Student: How does a binder cover a patch of aromatic and aliphatic side chains while also accommodating the charges and backbone groups around it? That is the problem at this site on a type II toxin-antitoxin system mRNA interferase toxin of the RelE/StbE family, from Bacteria candidate phyla.

The target, possibly one domain of the protein, is: MHVLFSKTFTKTYKRLDQKIKKAFEIKLLIFIENEFDETLRNHSLQGKYDGVRSITITGDFRAHYVILLEESRTFVAIGTHSELYEK

The starting minibinder, 68 residues long, is: DEEEYLEDVDFLITLEESSSNPNILSLIKSQLKLLKSKFAGDEGSEAYRAIRRAERRLERKEEELEEQ

Tutor: It approaches with two helices and a loop, which meet helical and strand regions of the target. None of these binders has been made or assayed, so structures and binding effects alike are predictions. Each mutant is compared with the template, meaning the best design so far.

Student: What does S to N at position 19, in the binder's loop, do?

Tutor: The mutant is predicted to bind far worse. Binder S19 hydrogen-bonds to target E25, whereas with asparagine the binder cannot be placed reliably. Asparagine can also donate hydrogen bonds, so the trouble may be its size or geometry.

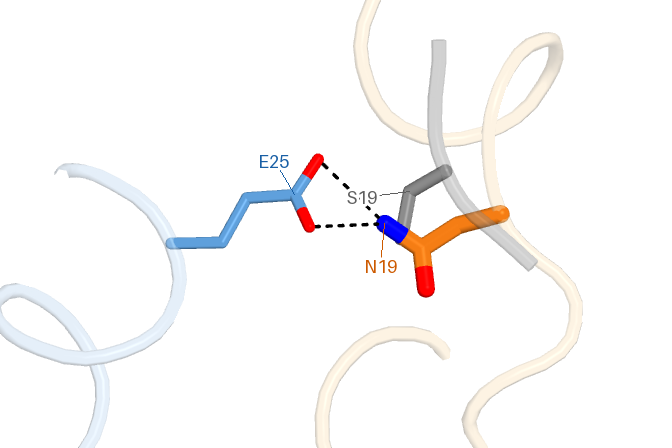
S to N at position 19 beside target E25, with the old side chain gray, the new one orange and the target's residues blue. Dashes in these pictures mark polar contacts in a single prediction; the text goes by what most predictions agree on, which may be fewer bonds.

Student: And F to W at position 11, in the first helix?

Tutor: It comes out far behind in the prediction. Binder F11 sits against target F5, F9, T10, Y13 and F24, a largely aromatic cluster. Tryptophan yields no dependable bound structure, perhaps because its double ring is too bulky for that space.

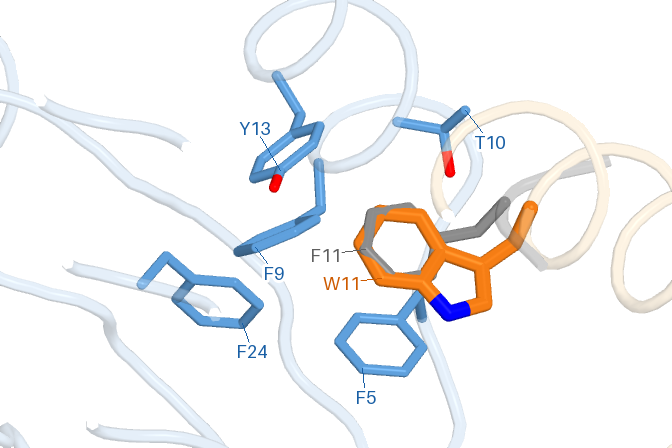
F to W at position 11, with target F5, F9, T10, Y13 and F24.

Student: What about F to V at position 11?

Tutor: That is predicted to impair binding severely. The phenylalanine's contacts give way to an uncertain placement. Valine is hydrophobic, but probably too short to reach across the cluster.

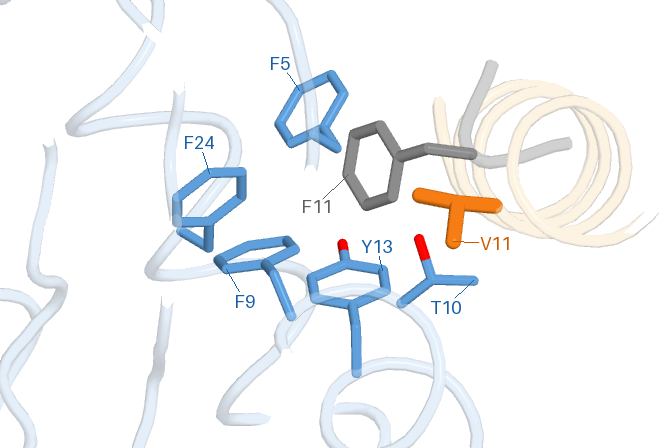
F to V at position 11, beside target F5, F9, T10, Y13 and F24.

Student: In the second helix, how does I to A at position 24 fare?

Tutor: Much worse binding is predicted. Binder I24 rests against target E25 and L29, and with alanine no convincing complex emerges. A lone methyl group presumably leaves that surface uncovered.

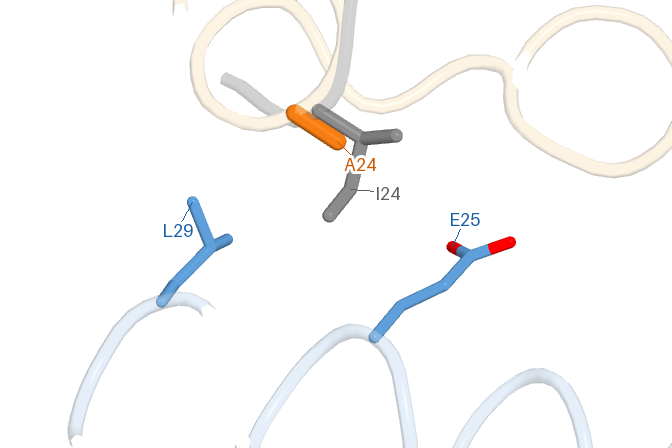
I to A at position 24, with target E25 and L29.

Student: And I to V at position 24?

Tutor: Predicted binding is about the same, so the template keeps isoleucine. Valine still touches target E25 and L29, which suggests that isoleucine's extra carbon is dispensable.

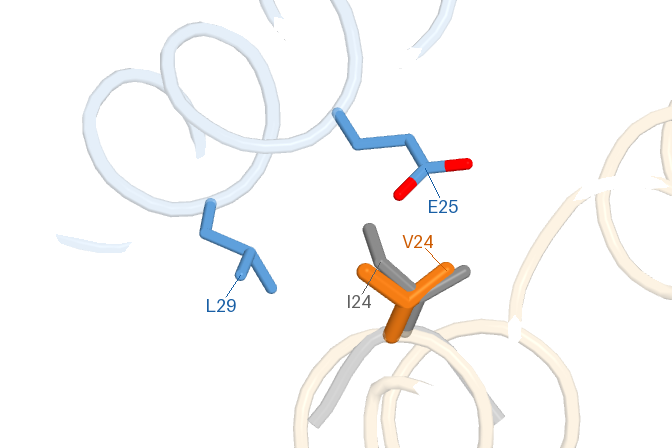
I to V at position 24, with target E25 and L29.

Student: What happens with F to L at position 11?

Tutor: This mutant is predicted to bind far worse, and it has no well-defined position on the target. Leucine is a sizeable nonpolar residue, so hydrophobicity alone seems insufficient. Its forked end may fit poorly where the flat ring lies among the target's aromatics.

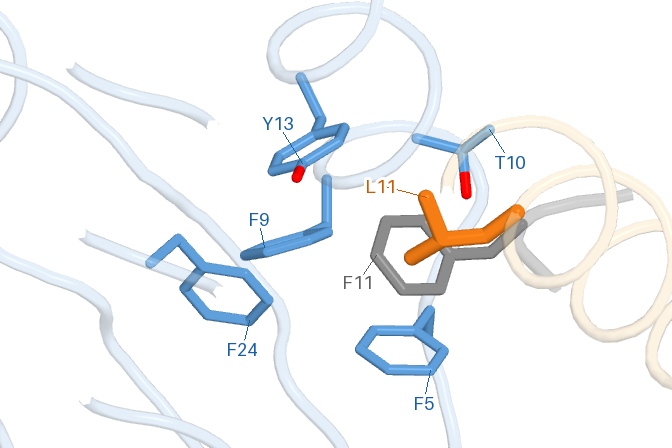
F to L at position 11, with target F5, F9, T10, Y13 and F24.

Student: How about S to Y at position 18, at the end of the first helix?

Tutor: It comes out level in the prediction and is not kept. The backbone hydrogen bond with target Q18 persists, and the tyrosine also leans on target K21. There appears to be room for a ring, though the added contact brings no evident benefit.

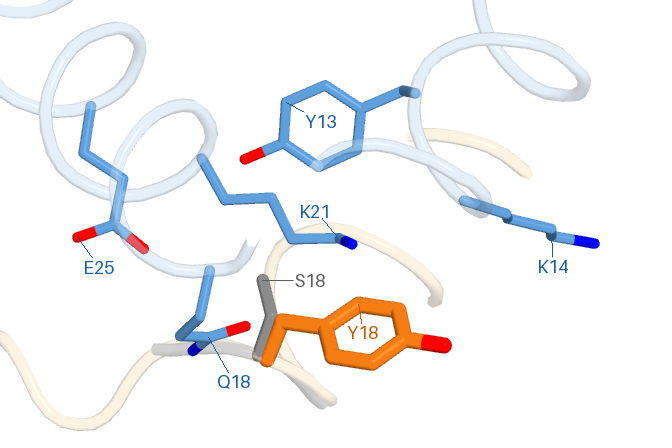
S to Y at position 18, with target Y13, K14, Q18, K21 and E25.

Student: And F to Q at position 11?

Tutor: Glutamine is predicted to impair binding greatly. There is no trustworthy arrangement to inspect, but burying a polar amide in the ring's place would probably cost hydrogen bonds to water that the target's cluster cannot repay.

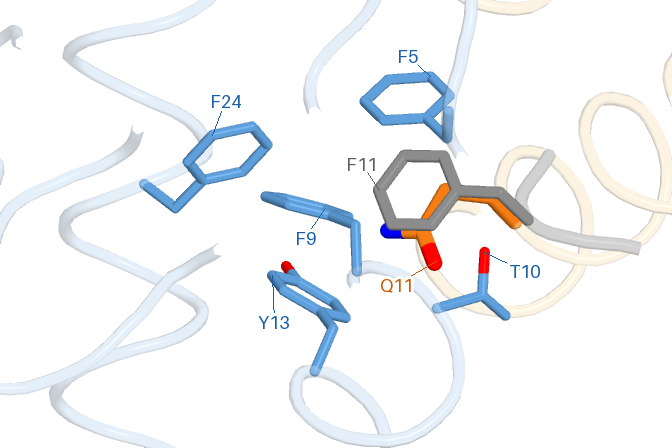
F to Q at position 11, near target F5, F9, T10, Y13 and F24.

Student: What does L to V at position 27, in the second helix, change?

Tutor: Predicted binding hardly moves, and leucine stays. Binder L27 meets target L28, L29 and I32, while the shorter valine reaches only I32. Full coverage of that aliphatic patch seems unnecessary from this position.

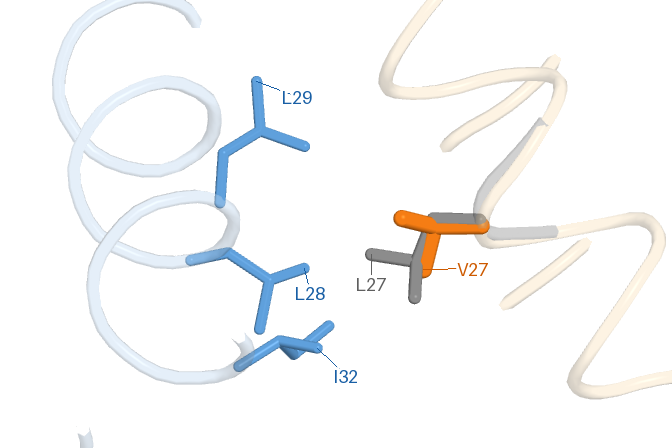
L to V at position 27, with target L28, L29 and I32.

Student: What about F to M at position 11?

Tutor: It is predicted to bind about as well as the template, which retains phenylalanine. Methionine keeps the contacts with target F5, F9, T10 and Y13 but loses F24, while binder L15 picks up target Y13 and F24. A plausible reading is that a long, unbranched, nonpolar chain adapts to the cluster, with help from its neighbour, in a way that tryptophan, valine, leucine and glutamine cannot.

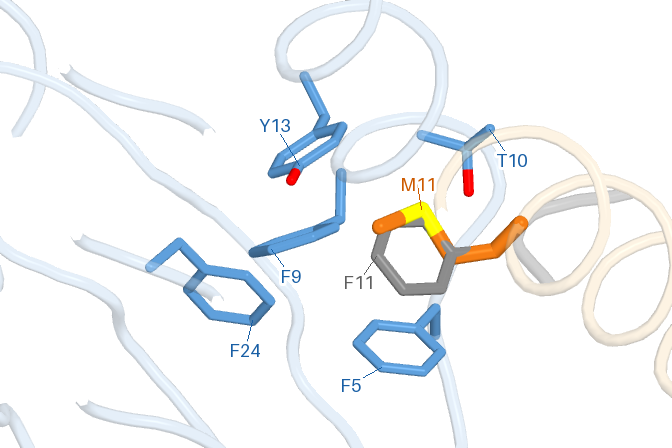
F to M at position 11, with target F5, F9, T10, Y13 and F24.

Student: One helical turn along, what does T to Q at position 14 do?

Tutor: The mutant is predicted to bind worse. Binder T14 lies against target Y13 and K14, but with glutamine the docking becomes uncertain. The compact threonine may suit this spot better than a longer polar chain.

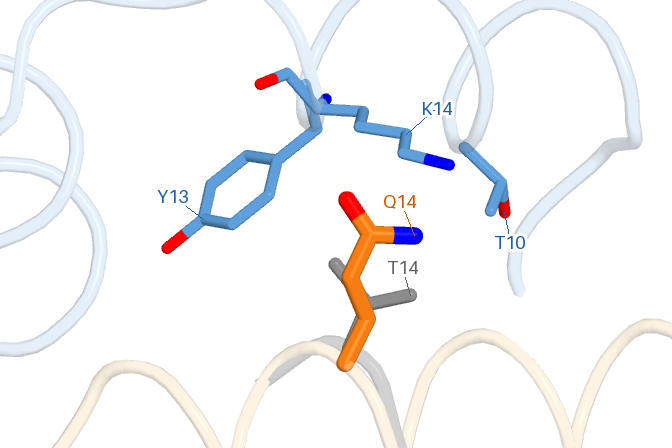
T to Q at position 14, with target T10, Y13 and K14.

Student: And Q to V at position 31, in the second helix?

Tutor: That comes out behind in the prediction. Binder Q31 hydrogen-bonds to the backbone of target M1 and V3 and touches target H2. Valine makes no lasting contact, and binder L35 loses its hold on H2 as well. An amide can both donate and accept hydrogen bonds, which likely suits the exposed backbone at the start of the target's strand; valine's side chain can do neither.

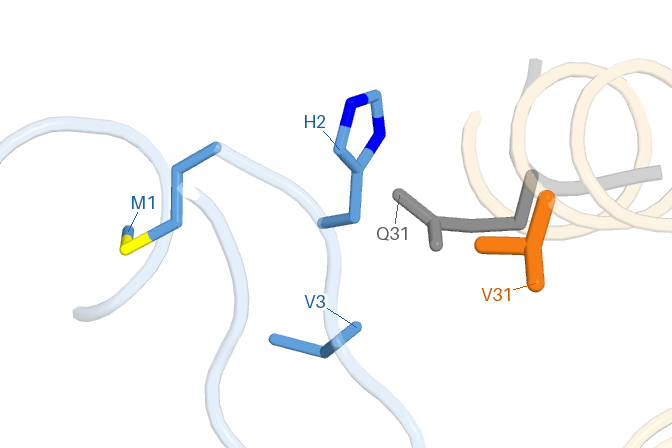
Q to V at position 31, with target M1, H2 and V3.

Student: How does E to L at position 7, in the first helix, compare?

Tutor: The prediction is essentially a tie, so the starting design remains the template. Leucine lies against target K7 as glutamate does, suggesting that the negative charge matters little. Binder D8 also loses its hydrogen bond to the backbone of target F5, with no apparent net cost.

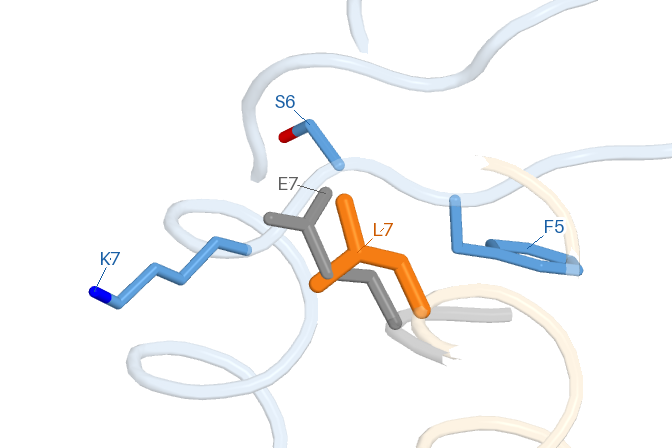
E to L at position 7, with target F5, S6 and K7.

Student: What about L to T at position 35, in the second helix?

Tutor: It is predicted to improve binding, and this mutant becomes the template. Leucine simply rests on target H2, whereas threonine hydrogen-bonds to it, and a hydroxyl is plausibly the better partner for a polar histidine. Elsewhere, binder Y5 gains contact with target L4, and the salt bridge between binder D10 and target K14 disappears, so the new hydrogen bond may not be the whole explanation.

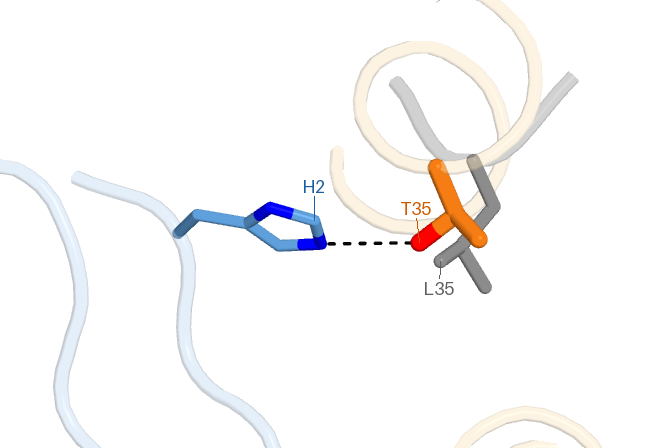
L to T at position 35, with target H2.

Student: With T35 in place, what does D to A at position 8 do?

Tutor: The mutant comes out ahead in the prediction, so the template now carries both A8 and T35. Binder D8, in the first helix, touches target L4 and hydrogen-bonds to the backbone of target F5. Alanine keeps only the L4 contact, while binder E7 gains a hydrogen bond to the backbone of target K7. Removing a charge from beside a leucine may lower the cost of shedding water, and alanine also favors a helix.

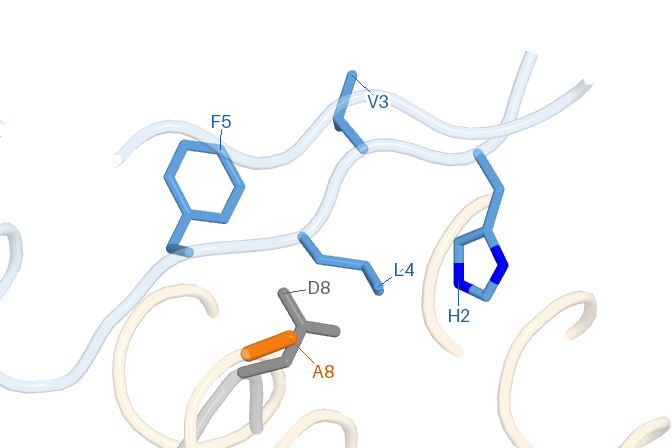
D to A at position 8, with target H2, V3, L4 and F5.

Student: How does I to V at position 24 fare on this template?

Tutor: Again there is little change in predicted binding, and isoleucine stays. Valine preserves the contacts with target E25 and L29, although the backbone hydrogen bond between binder S18 and target Q18 is lost.

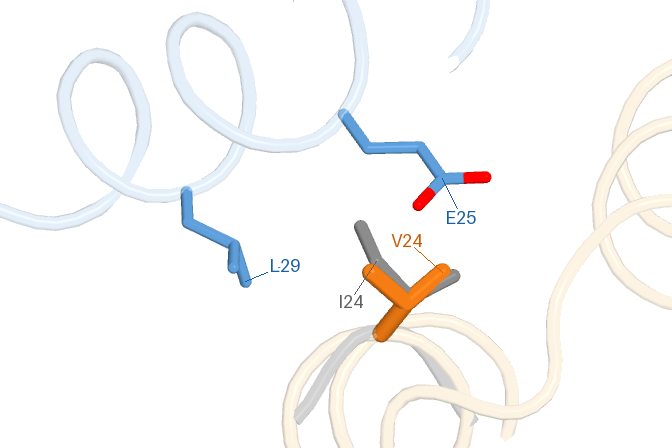
I to V at position 24, beside target E25 and L29.

Student: And I to L at position 24?

Tutor: Leucine is predicted to bind worse. It also keeps the contacts with target E25 and L29 and loses the bond between binder S18 and target Q18, so the contacts don't explain why it differs from valine. Perhaps the position prefers branching at the beta carbon, which isoleucine and valine have and leucine and alanine lack.

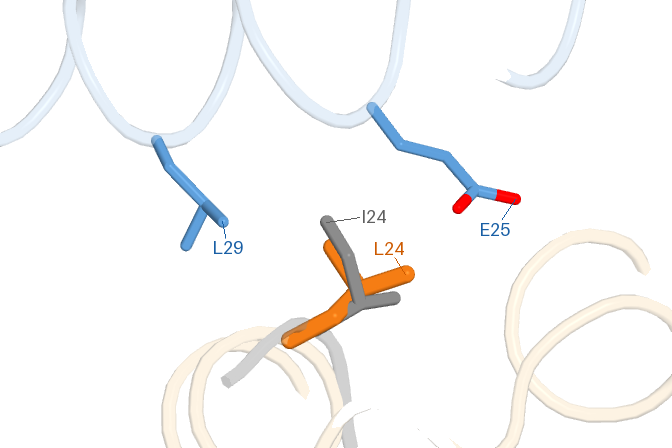
I to L at position 24, with target E25 and L29.

Student: Next door, what does N to D at position 23 do?

Tutor: It leaves predicted binding much as it is and is not carried forward. Both side chains touch target L29. They are similar in shape, and the new charge may remain exposed to water.

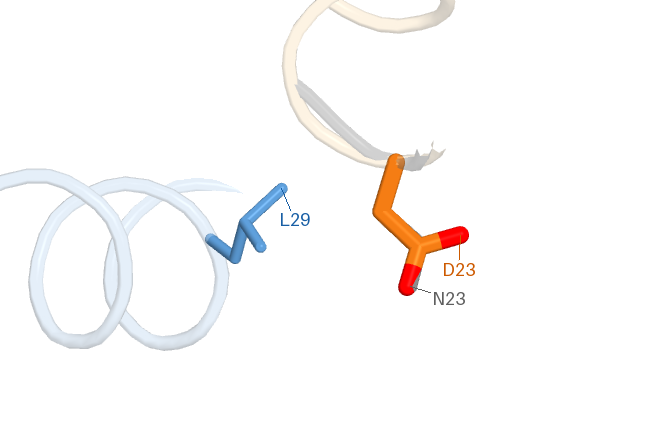
N to D at position 23, with target L29.

Student: What about L to K at position 34, further along that helix?

Tutor: Mutant and template come out about even in the prediction, so leucine remains. Lysine keeps the contact with target H2 and adds one with target M1. Its hydrocarbon stem can probably stand in for leucine.

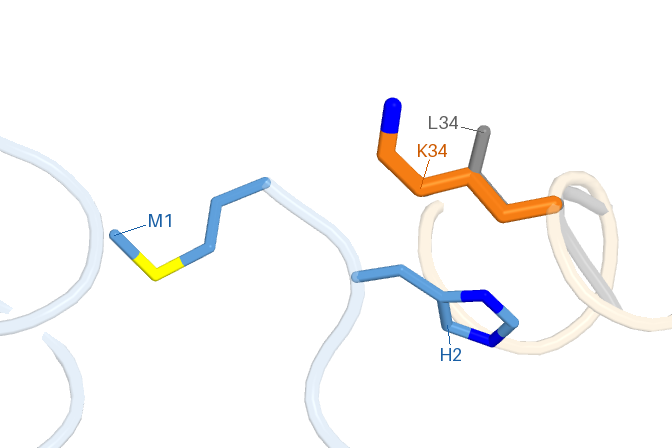
L to K at position 34, with target M1 and H2.

Student: Which design is best overall?

Tutor: The one combining L to T at position 35 with D to A at position 8. It is predicted to bind far better than the starting design, and its interface is modelled with confidence.

Its sequence is: DEEEYLEAVDFLITLEESSSNPNILSLIKSQLKLTKSKFAGDEGSEAYRAIRRAERRLERKEEELEEQ

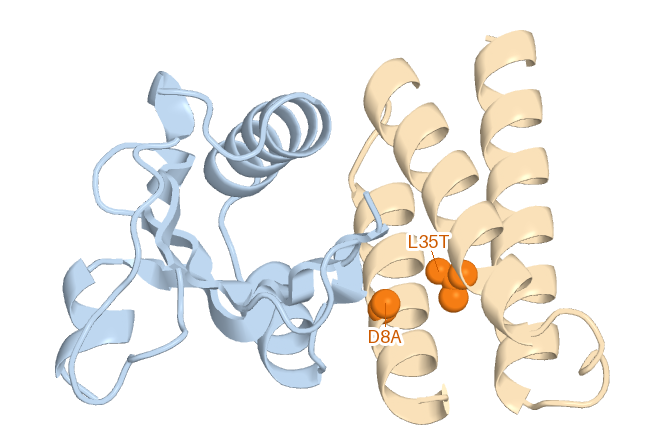
The whole final complex, with the target pale blue, the binder pale orange and the side chains that differ from the start as orange spheres.

Student: So what does this target want from a binder?

Tutor: The predictions favor a closely fitted nonpolar centre. Binder position 11 should offer the target's aromatic cluster phenylalanine, or alternatively methionine, and avoid tryptophan, valine, leucine and glutamine. Position 24, against target E25 and L29, does best with isoleucine or valine; leucine is worse and alanine far worse.

Around that centre, they favor particular polar partners: serine at position 19 for target E25, glutamine at 31 for the backbone of target M1 and V3, and threonine at 35 for target H2. Compact residues are also preferred at 14, where threonine beats glutamine, and at 8, where alanine beats aspartate beside target L4. Asparagine at 19 and valine at 31 are best avoided.

Binder positions 7, 18, 23, 27 and 34 each tolerate the one substitution tried, even where contacts are added or removed. In these predictions, the shape and chemistry at the sensitive positions matter more than simply touching more of the target.